Mutational review of a minibinder against a YgiT-type zinc finger protein

The target was a YgiT-type zinc finger domain-containing protein from Actinomycetota, possibly a single domain of it.

Target sequence: MCPQCAAPLAPAPAPGDECTVGTVAAVVEQRPRWRCRHGHDAGPVLTAARVHDEVVALVAMARRRRLRGDDRCANCGAALTMPARRTVWPLTLTDPDGTVAVTLTLDLPATRCPDCGRDQVPARSVDDVLTTTERLFADG

Starting binder: RLMRIRDYWAFFDEDDDGNEYLLIRRPDGTISVRREDEDTGEFPSHGVTEAERARAKARMREALAQ

Predicted complex (target, then binder):
Amino acid sequence: MCPQCAAPLAPAPAPGDECTVGTVAAVVEQRPRWRCRHGHDAGPVLTAARVHDEVVALVAMARRRRLRGDDRCANCGAALTMPARRTVWPLTLTDPDGTVAVTLTLDLPATRCPDCGRDQVPARSVDDVLTTTERLFADG
Amino acid sequence: RLMRIRDYWAFFDEDDDGNEYLLIRRPDGTISVRREDEDTGEFPSHGVTEAERARAKARMREALAQ
Repeated sequence: MCPQCAAPLAPAPAPGDECTVGTVAAVVEQRPRWRCRHGHDAGPVLTAARVHDEVVALVAMARRRRLRGDDRCANCGAALTMPARRTVWPLTLTDPDGTVAVTLTLDLPATRCPDCGRDQVPARSVDDVLTTTERLFADG
Repeated sequence: RLMRIRDYWAFFDEDDDGNEYLLIRRPDGTISVRREDEDTGEFPSHGVTEAERARAKARMREALAQ
């Protein structure tokens, strides 16, 4: 319910954005807002806290892999001999009720494991992932 | 297993059955719990029971207190 007038809230589209830090480029296709029929803005549908949960989880897994050895795949242990390539990771962000789904796209260098096919992100890019997403959702 | 990421804490936990969990403590003190899907290697937040959440949160809070 709208905190200003108690009318029901609905998701309304709002422009996306993009941000580049270092070798990481992040794009969010839209940043929908809760609005009542009177046009009152009740904040982001996709809160910064929820987005940060997903991104922090991604960073934690990347750092865990570093601690186990930075030249080996964290999933299967195979040696990582291939050079890093530009890789696109789509991340689907949803509100808790599943009303809206929005894609956050991360374009970053990654090395694909030759045995299991999973991507491994260079350690230097991990902080840049956090920074790009913090900038994209700073207002929320 | 405990690491700080900006204003968040991340904690990897393993239970007696070998299930692995990733917990994230937010700046406001609340904690989310994810369990590893061994088939994918990802840590989805769905499919985690309330008992698993309670146990994992207790272990993380204990680790943070040290």

All structures and mutational effects described here were computed, and none was measured by experiment.

Mutant 1. The starting binder, as baseline, had arginine 4 changed to leucine and leucine 22 to phenylalanine. Arg4, on its first strand, had grazed target Arg63, and Leu22, on its third, had rested on target Ala57 and Ala60. The mutations compromised predicted affinity. Phe22 also reached target Met61, but Leu4 made no lasting contact and binder Phe12, Glu20 and Arg34 lost interactions. The larger ring may have crowded its neighbors.

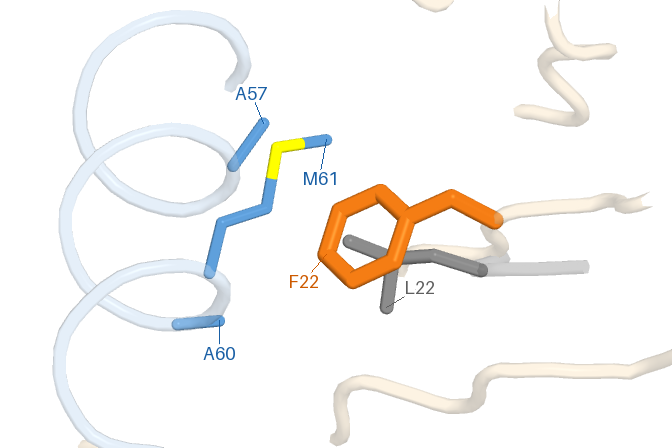
Leucine 22 to phenylalanine beside target Ala57, Ala60 and Met61, with the old side chain gray, the new one orange and target residues blue. Dashes in these pictures mark polar contacts in a single prediction; the text goes by what most predictions agree on, which may be fewer bonds.

Mutant 2. Isoleucine 5 went to arginine and arginine 6 to phenylalanine. Ile5 had covered target Val56, Val59 and Ala60, while the loop residue Arg6 had engaged target Leu130, Thr131 and Glu134. Built from the baseline, this variant was predicted to be much the weaker binder. No reliable complex emerged, probably because charge landed on a hydrophobic patch while a salt bridge and hydrogen bond were removed.

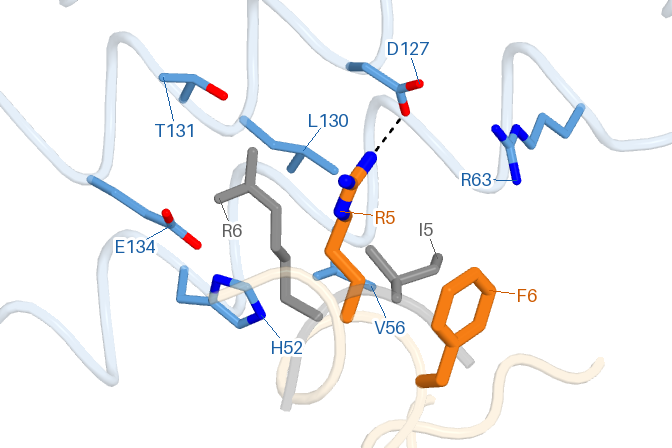
Isoleucine 5 to arginine and arginine 6 to phenylalanine, with target Val56, Leu130, Thr131 and Glu134.

Mutant 3. Methionine 3, which had touched target Ala60 and Arg63, became leucine, and serine 32, a fourth-strand residue without a stable partner, became tyrosine. The predicted effect on binding was negligible. Leu3 retained only Arg63, while Tyr32 lay against target Asp53 and hydrogen-bonded to its backbone. The loss and gain may have canceled.

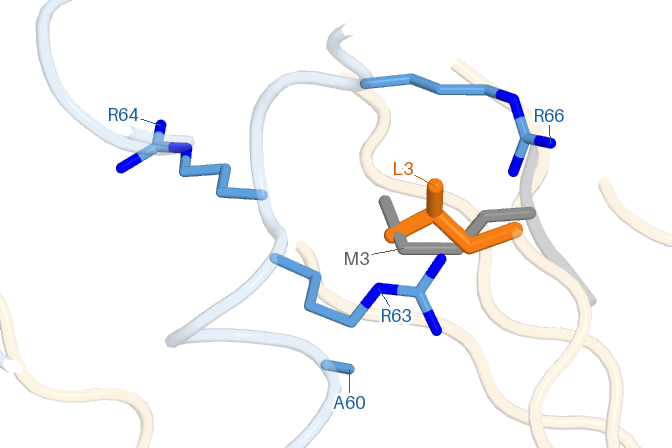
Methionine 3 to leucine near target Ala60 and Arg63, with the old binder overlaid on the new pose.

Mutant 4. Glutamate 20 went to alanine and arginine 34 to valine. These strand residues had formed salt bridges with target Arg64 and Glu54, respectively, and Arg34 had also leaned on target Ala57. The mutations severely compromised predicted affinity, leaving no trustworthy binding mode. Neither replacement could pair with a charge, which was the likely problem.

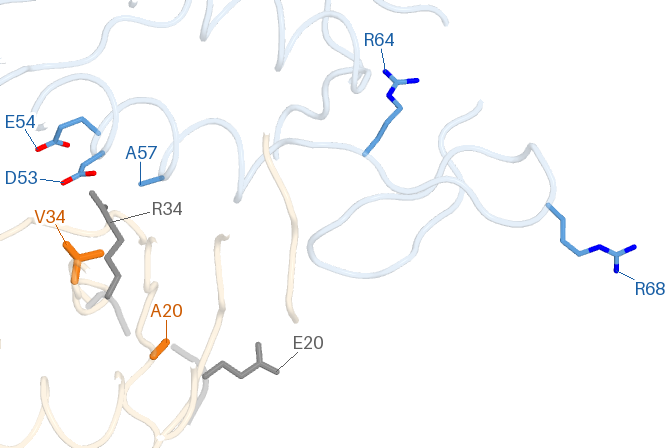
Glutamate 20 to alanine and arginine 34 to valine, with target Glu54, Ala57 and Arg64.

Mutant 5. Isoleucine 5, over target Val56, Val59 and Ala60, became proline, and glutamate 20, the partner of target Arg64, became alanine. This variant was computed to bind far more weakly than the baseline and could not be placed with certainty. Proline lacks a backbone amide hydrogen and may have distorted the first strand, although its effect was not isolated.

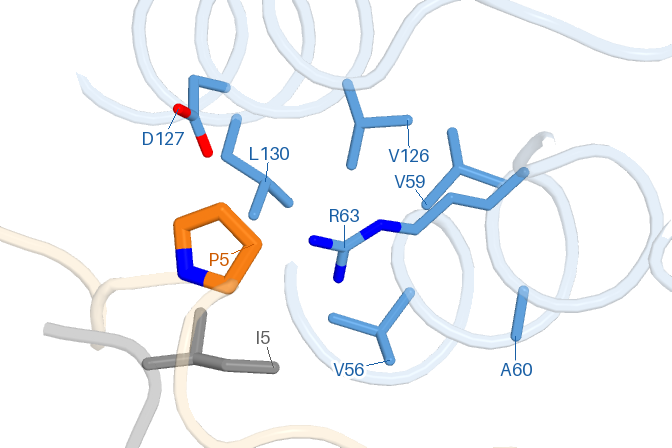
Isoleucine 5 to proline, with target Val56, Val59 and Ala60.

Mutant 6. Tyrosine 8 went to glutamate and leucine 22 to aspartate. Tyr8, on the second strand, had hydrogen-bonded to target His52 and touched Val56, and Leu22 had covered target Ala57 and Ala60. For predicted binding, the pair was highly unfavorable, and no credible complex formed. Burying carboxylates against a nonpolar helix face near the target's own Asp53 was probably costly.

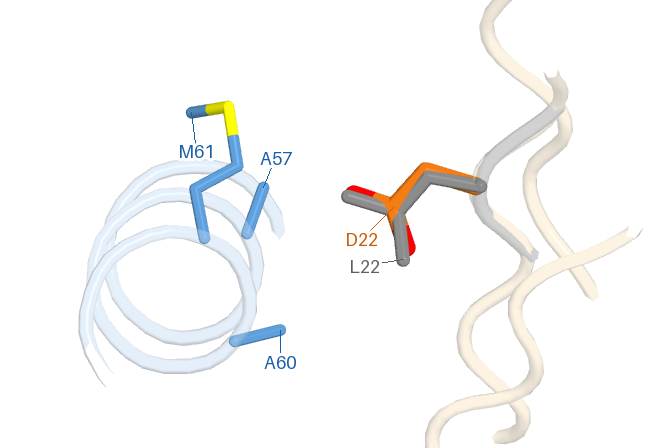
Leucine 22 to aspartate, overlaid on the earlier pose, with target Ala57, Ala60 and Met61.

Mutant 7. Glutamate 20, paired with target Arg64, became leucine, and phenylalanine 43, a loop residue against target Met61, became proline. The mutations spared predicted affinity. Neither new residue held a contact, while binder Arg6 gained a hydrogen bond to the backbone of target Asp127. The Glu20 salt bridge thus seemed dispensable, pointing to the accompanying mutations in mutants 4 and 5.

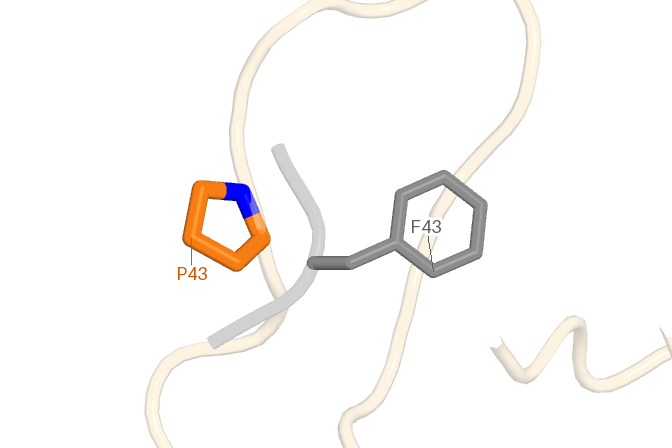
Phenylalanine 43 to proline, with the old binder overlaid on the new pose and no target residue near enough to draw.

Mutant 8. Isoleucine 5 went to valine and leucine 22 to glutamate. Between them, the old residues had covered target Val56, Ala57, Val59 and Ala60. Against the baseline, this variant was modeled as the weaker binder. Val5 no longer reached Val59, Glu22 only brushed Ala57, and binder Arg34 sat near the like-charged target Arg50. Thinner hydrophobic coverage plausibly explained the decline.

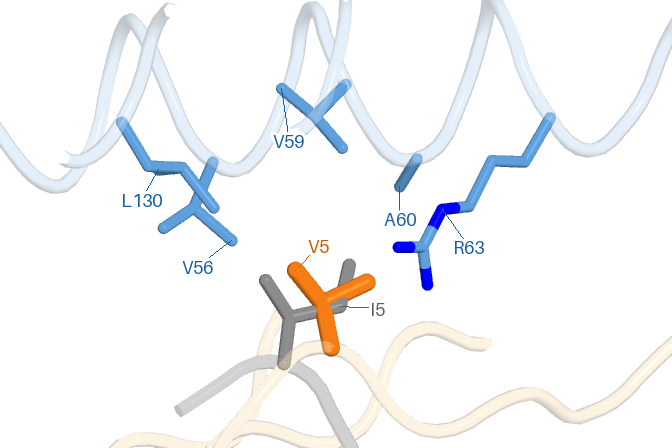
Isoleucine 5 to valine, with target Val56, Val59 and Ala60.

Mutant 9. Phenylalanine 12 went to glutamine and phenylalanine 43 to tyrosine. Phe12, on the second strand, had spanned target Ala60, Met61 and Arg64, and Phe43 had touched Met61. The predicted effect was favorable, and this became the baseline. Both new residues kept Met61, binder Leu22 now reached it too, and binder Arg6 bonded to the target's Asp127 backbone. The Glu20 salt bridge disappeared. More polar side chains may have suited the edge of the patch, but neither mutation could be credited alone.

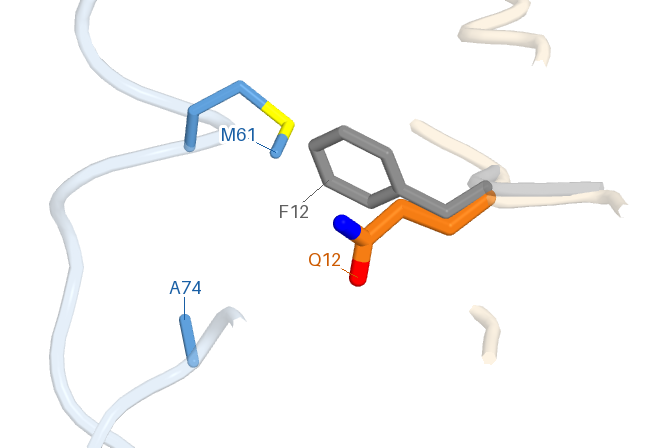
Phenylalanine 12 to glutamine near target Met61 and Ala74, with the old binder overlaid on the new pose.

Mutant 10. In the new baseline, arginine 4 and arginine 34 each became methionine. Arg4 had made a backbone hydrogen bond with target Arg63, and Arg34 had engaged target Glu54 and Ala57. The mutations sharply reduced predicted affinity, and no dependable pose was found. Methionine offers length without charge, so losing the Glu54 salt bridge was a likely cause.

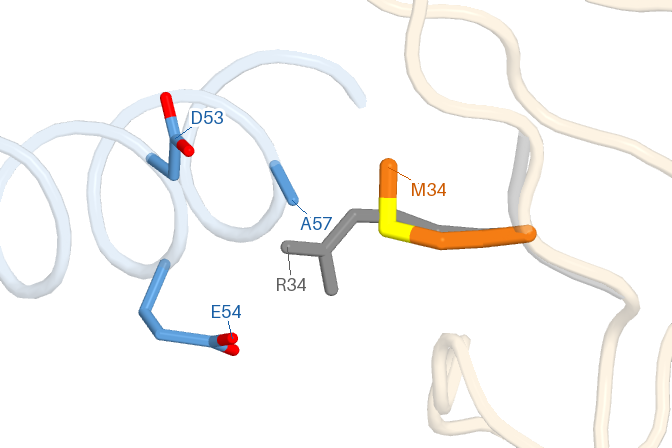
Arginine 34 to methionine, overlaid on the earlier pose, with target Asp53, Glu54 and Ala57.

Mutant 11. Tyrosine 8, against target His52 and Val56, became lysine, and leucine 22, against target Ala57, Ala60 and Met61, became methionine. This variant was predicted to be neither stronger nor weaker than the baseline and was not retained. Lys8 gave up Val56 but held His52 and formed a salt bridge with target Asp53, while Met22 preserved leucine's contacts. A positive charge and a flexible hydrophobic chain apparently suited these sites better than the acids of mutant 6.

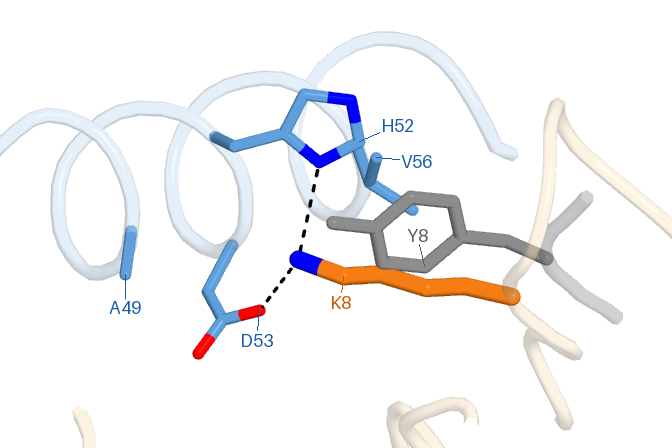
Tyrosine 8 to lysine, with target His52, Asp53 and Val56.

Mutant 12. Phenylalanine 11 went to leucine and serine 32 to asparagine. Neither strand residue had touched the target consistently. For predicted binding, the pair was favorable, and it was carried forward as the baseline. Leu11 stayed off the target, Asn32 just skimmed target Asp53, and binder Arg26 lost its close packing with Asp53 while keeping the salt bridge. These contacts did not explain the gain.

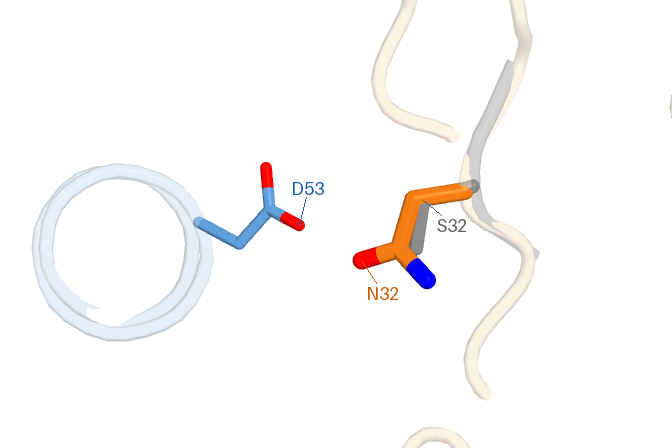
Serine 32 to asparagine, beside target Asp53.

Mutant 13. Isoleucine 5, now over target Val59 and Ala60, became valine, and arginine 26, the third-strand partner of target Asp53, became lysine. The mutations greatly compromised predicted affinity. Lys26 kept the salt bridge, but Val5 shifted to target Val56, binder Tyr43 left target Met61, and binder Gln12 traded a hydrogen bond with the target's Ala74 backbone for one with Asn75. These conservative substitutions may have shifted the whole fit.

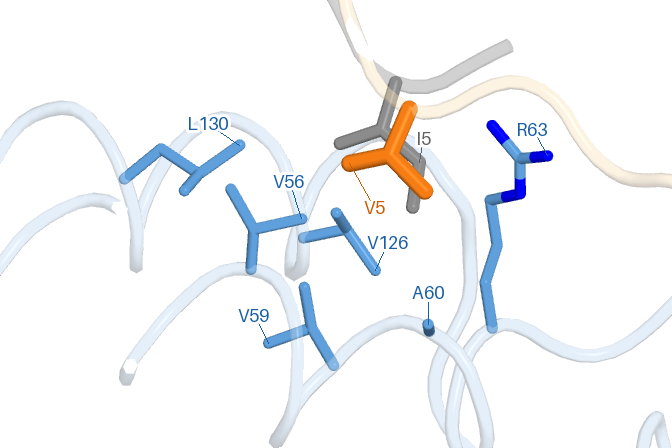
Isoleucine 5 to valine, with target Val56, Val59, Ala60 and Leu130.

Mutant 14. Glutamine 12 went to leucine and arginine 26 to tyrosine. Gln12 had touched target Met61 and bonded to the Ala74 backbone, and Arg26 had paired with target Asp53. Built from the baseline, this variant was expected to bind far more weakly, and its placement was unresolved. Leucine could not supply the hydrogen bond, nor tyrosine the charge, and either loss may have mattered.

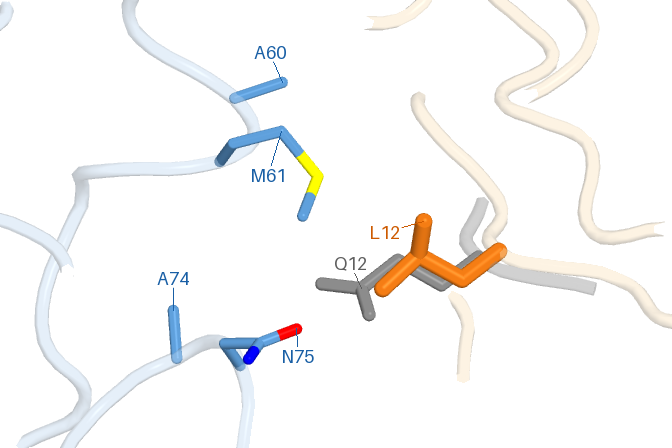
Glutamine 12 to leucine, with target Met61, Ala74 and Asn75.

Mutant 15. Arginine 34, against target Glu54 and Ala57, became leucine, and tyrosine 43, against target Met61, became isoleucine. The predicted effect was strongly unfavorable. Ile43 still met Met61, but Leu34 scarcely reached Ala57, and binder Gln12 lost its bond to target Ala74. Since proline had been tolerated at position 43 in mutant 7, the missing Glu54 salt bridge was the likelier cause.

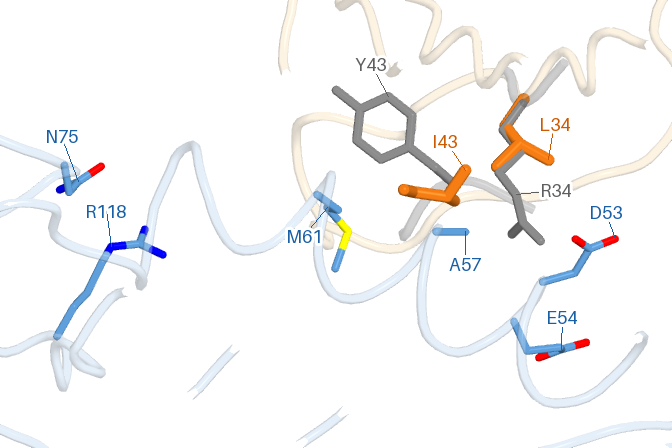
Arginine 34 to leucine and tyrosine 43 to isoleucine, with target Glu54, Ala57 and Met61.

Mutant 16. Arginine 4 went to lysine and arginine 6 to glutamine. Arg4 had made its backbone bond with target Arg63. Arg6 had formed salt bridges with target Asp127 and Glu134, hydrogen-bonded to Thr131 and the Asp127 backbone, and lain along Leu130. The mutations cut predicted affinity steeply. Lys4 kept the backbone bond, but Gln6 retained only Leu130, suggesting that this acidic site needed arginine's polar network.

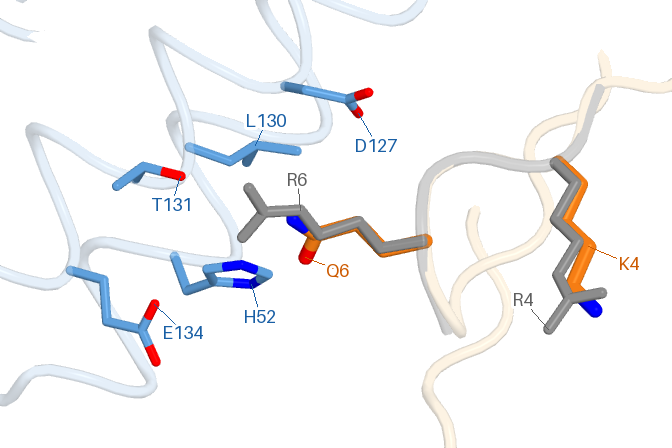
Arginine 4 to lysine and arginine 6 to glutamine, with target Asp127, Leu130, Thr131 and Glu134.

Mutant 17. Arginine 6, spanning target Asp127 to Glu134, became lysine, and tyrosine 43, against target Met61, became aspartate. This variant was predicted to be far weaker than the baseline and yielded no convincing complex. Lysine's single amine may have been unable to replace the broad guanidinium group, though an acid beside Met61 could also have contributed.

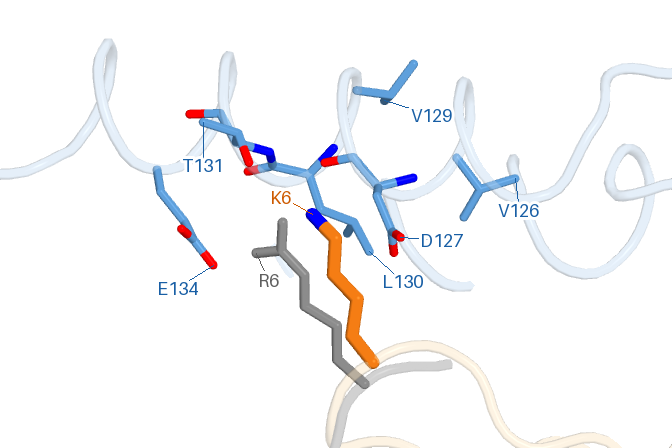
Arginine 6 to lysine, overlaid on the earlier pose, with target Asp127, Thr131 and Glu134.

Mutant 18. Arginine 1, lying against the like-charged target Arg65, became glutamine, and arginine 34, against target Glu54 and Ala57, became lysine. For predicted binding, the pair was very unfavorable. Gln1 made only glancing contact with Arg65, and Lys34 kept Ala57 but missed Glu54. Positive charge at position 34 seemed insufficient without arginine's reach.

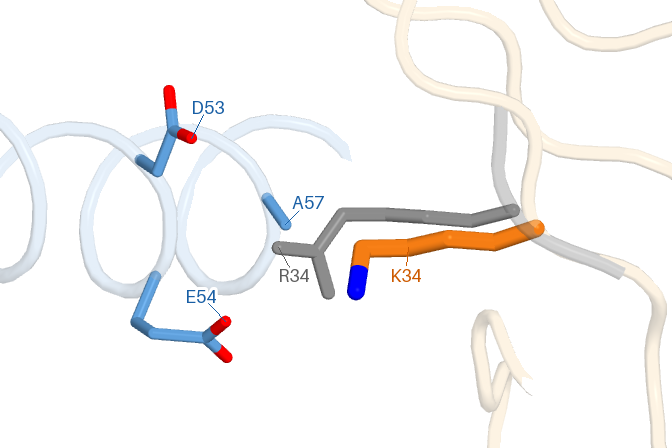
Arginine 34 to lysine, with target Asp53, Glu54 and Ala57.

The best design was mutant 12, which carried phenylalanine 11 to leucine, phenylalanine 12 to glutamine, serine 32 to asparagine and phenylalanine 43 to tyrosine. It was predicted to bind far better than the start, with a confidently modeled interface.

Final binder: RLMRIRDYWALQDEDDDGNEYLLIRRPDGTINVRREDEDTGEYPSHGVTEAERARAKARMREALAQ

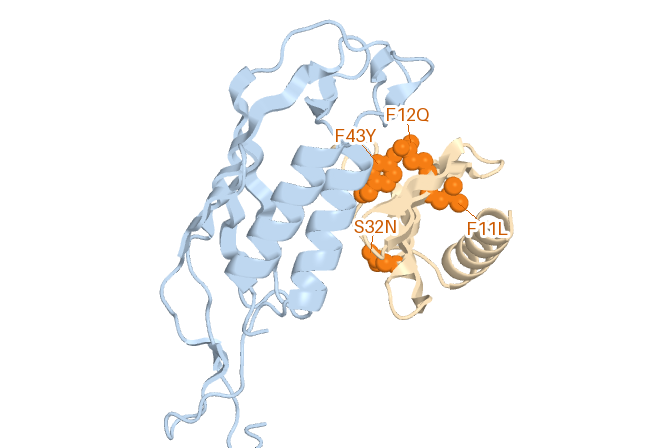
The whole final complex, with the target pale blue, the binder pale orange and side chains that differ from the start as orange spheres.

The predictions favored aliphatic cover for the target's helical patch of Val56, Ala57, Val59, Ala60 and Met61, supplied by binder Ile5, Leu22 and the never-mutated Ile24. Methionine was tolerated at position 22, as was lysine in place of Tyr8. At the edge, they favored binder Gln12 with Tyr43 around target Met61, and the pairing of Leu11 with Asn32 for reasons that remained unclear.

Around that patch, they favored binder arginines facing the target's acids: Arg6 at Asp127 and Glu134, Arg26 at Asp53, and Arg34 at Glu54. Every mutant that replaced one of these was predicted to bind far worse, even with lysine, although each carried a second mutation. The binder's Glu20 salt bridge appeared expendable. The predictions argued against shortening Ile5, putting proline or a charge there, and placing acids at binder positions 8 and 22.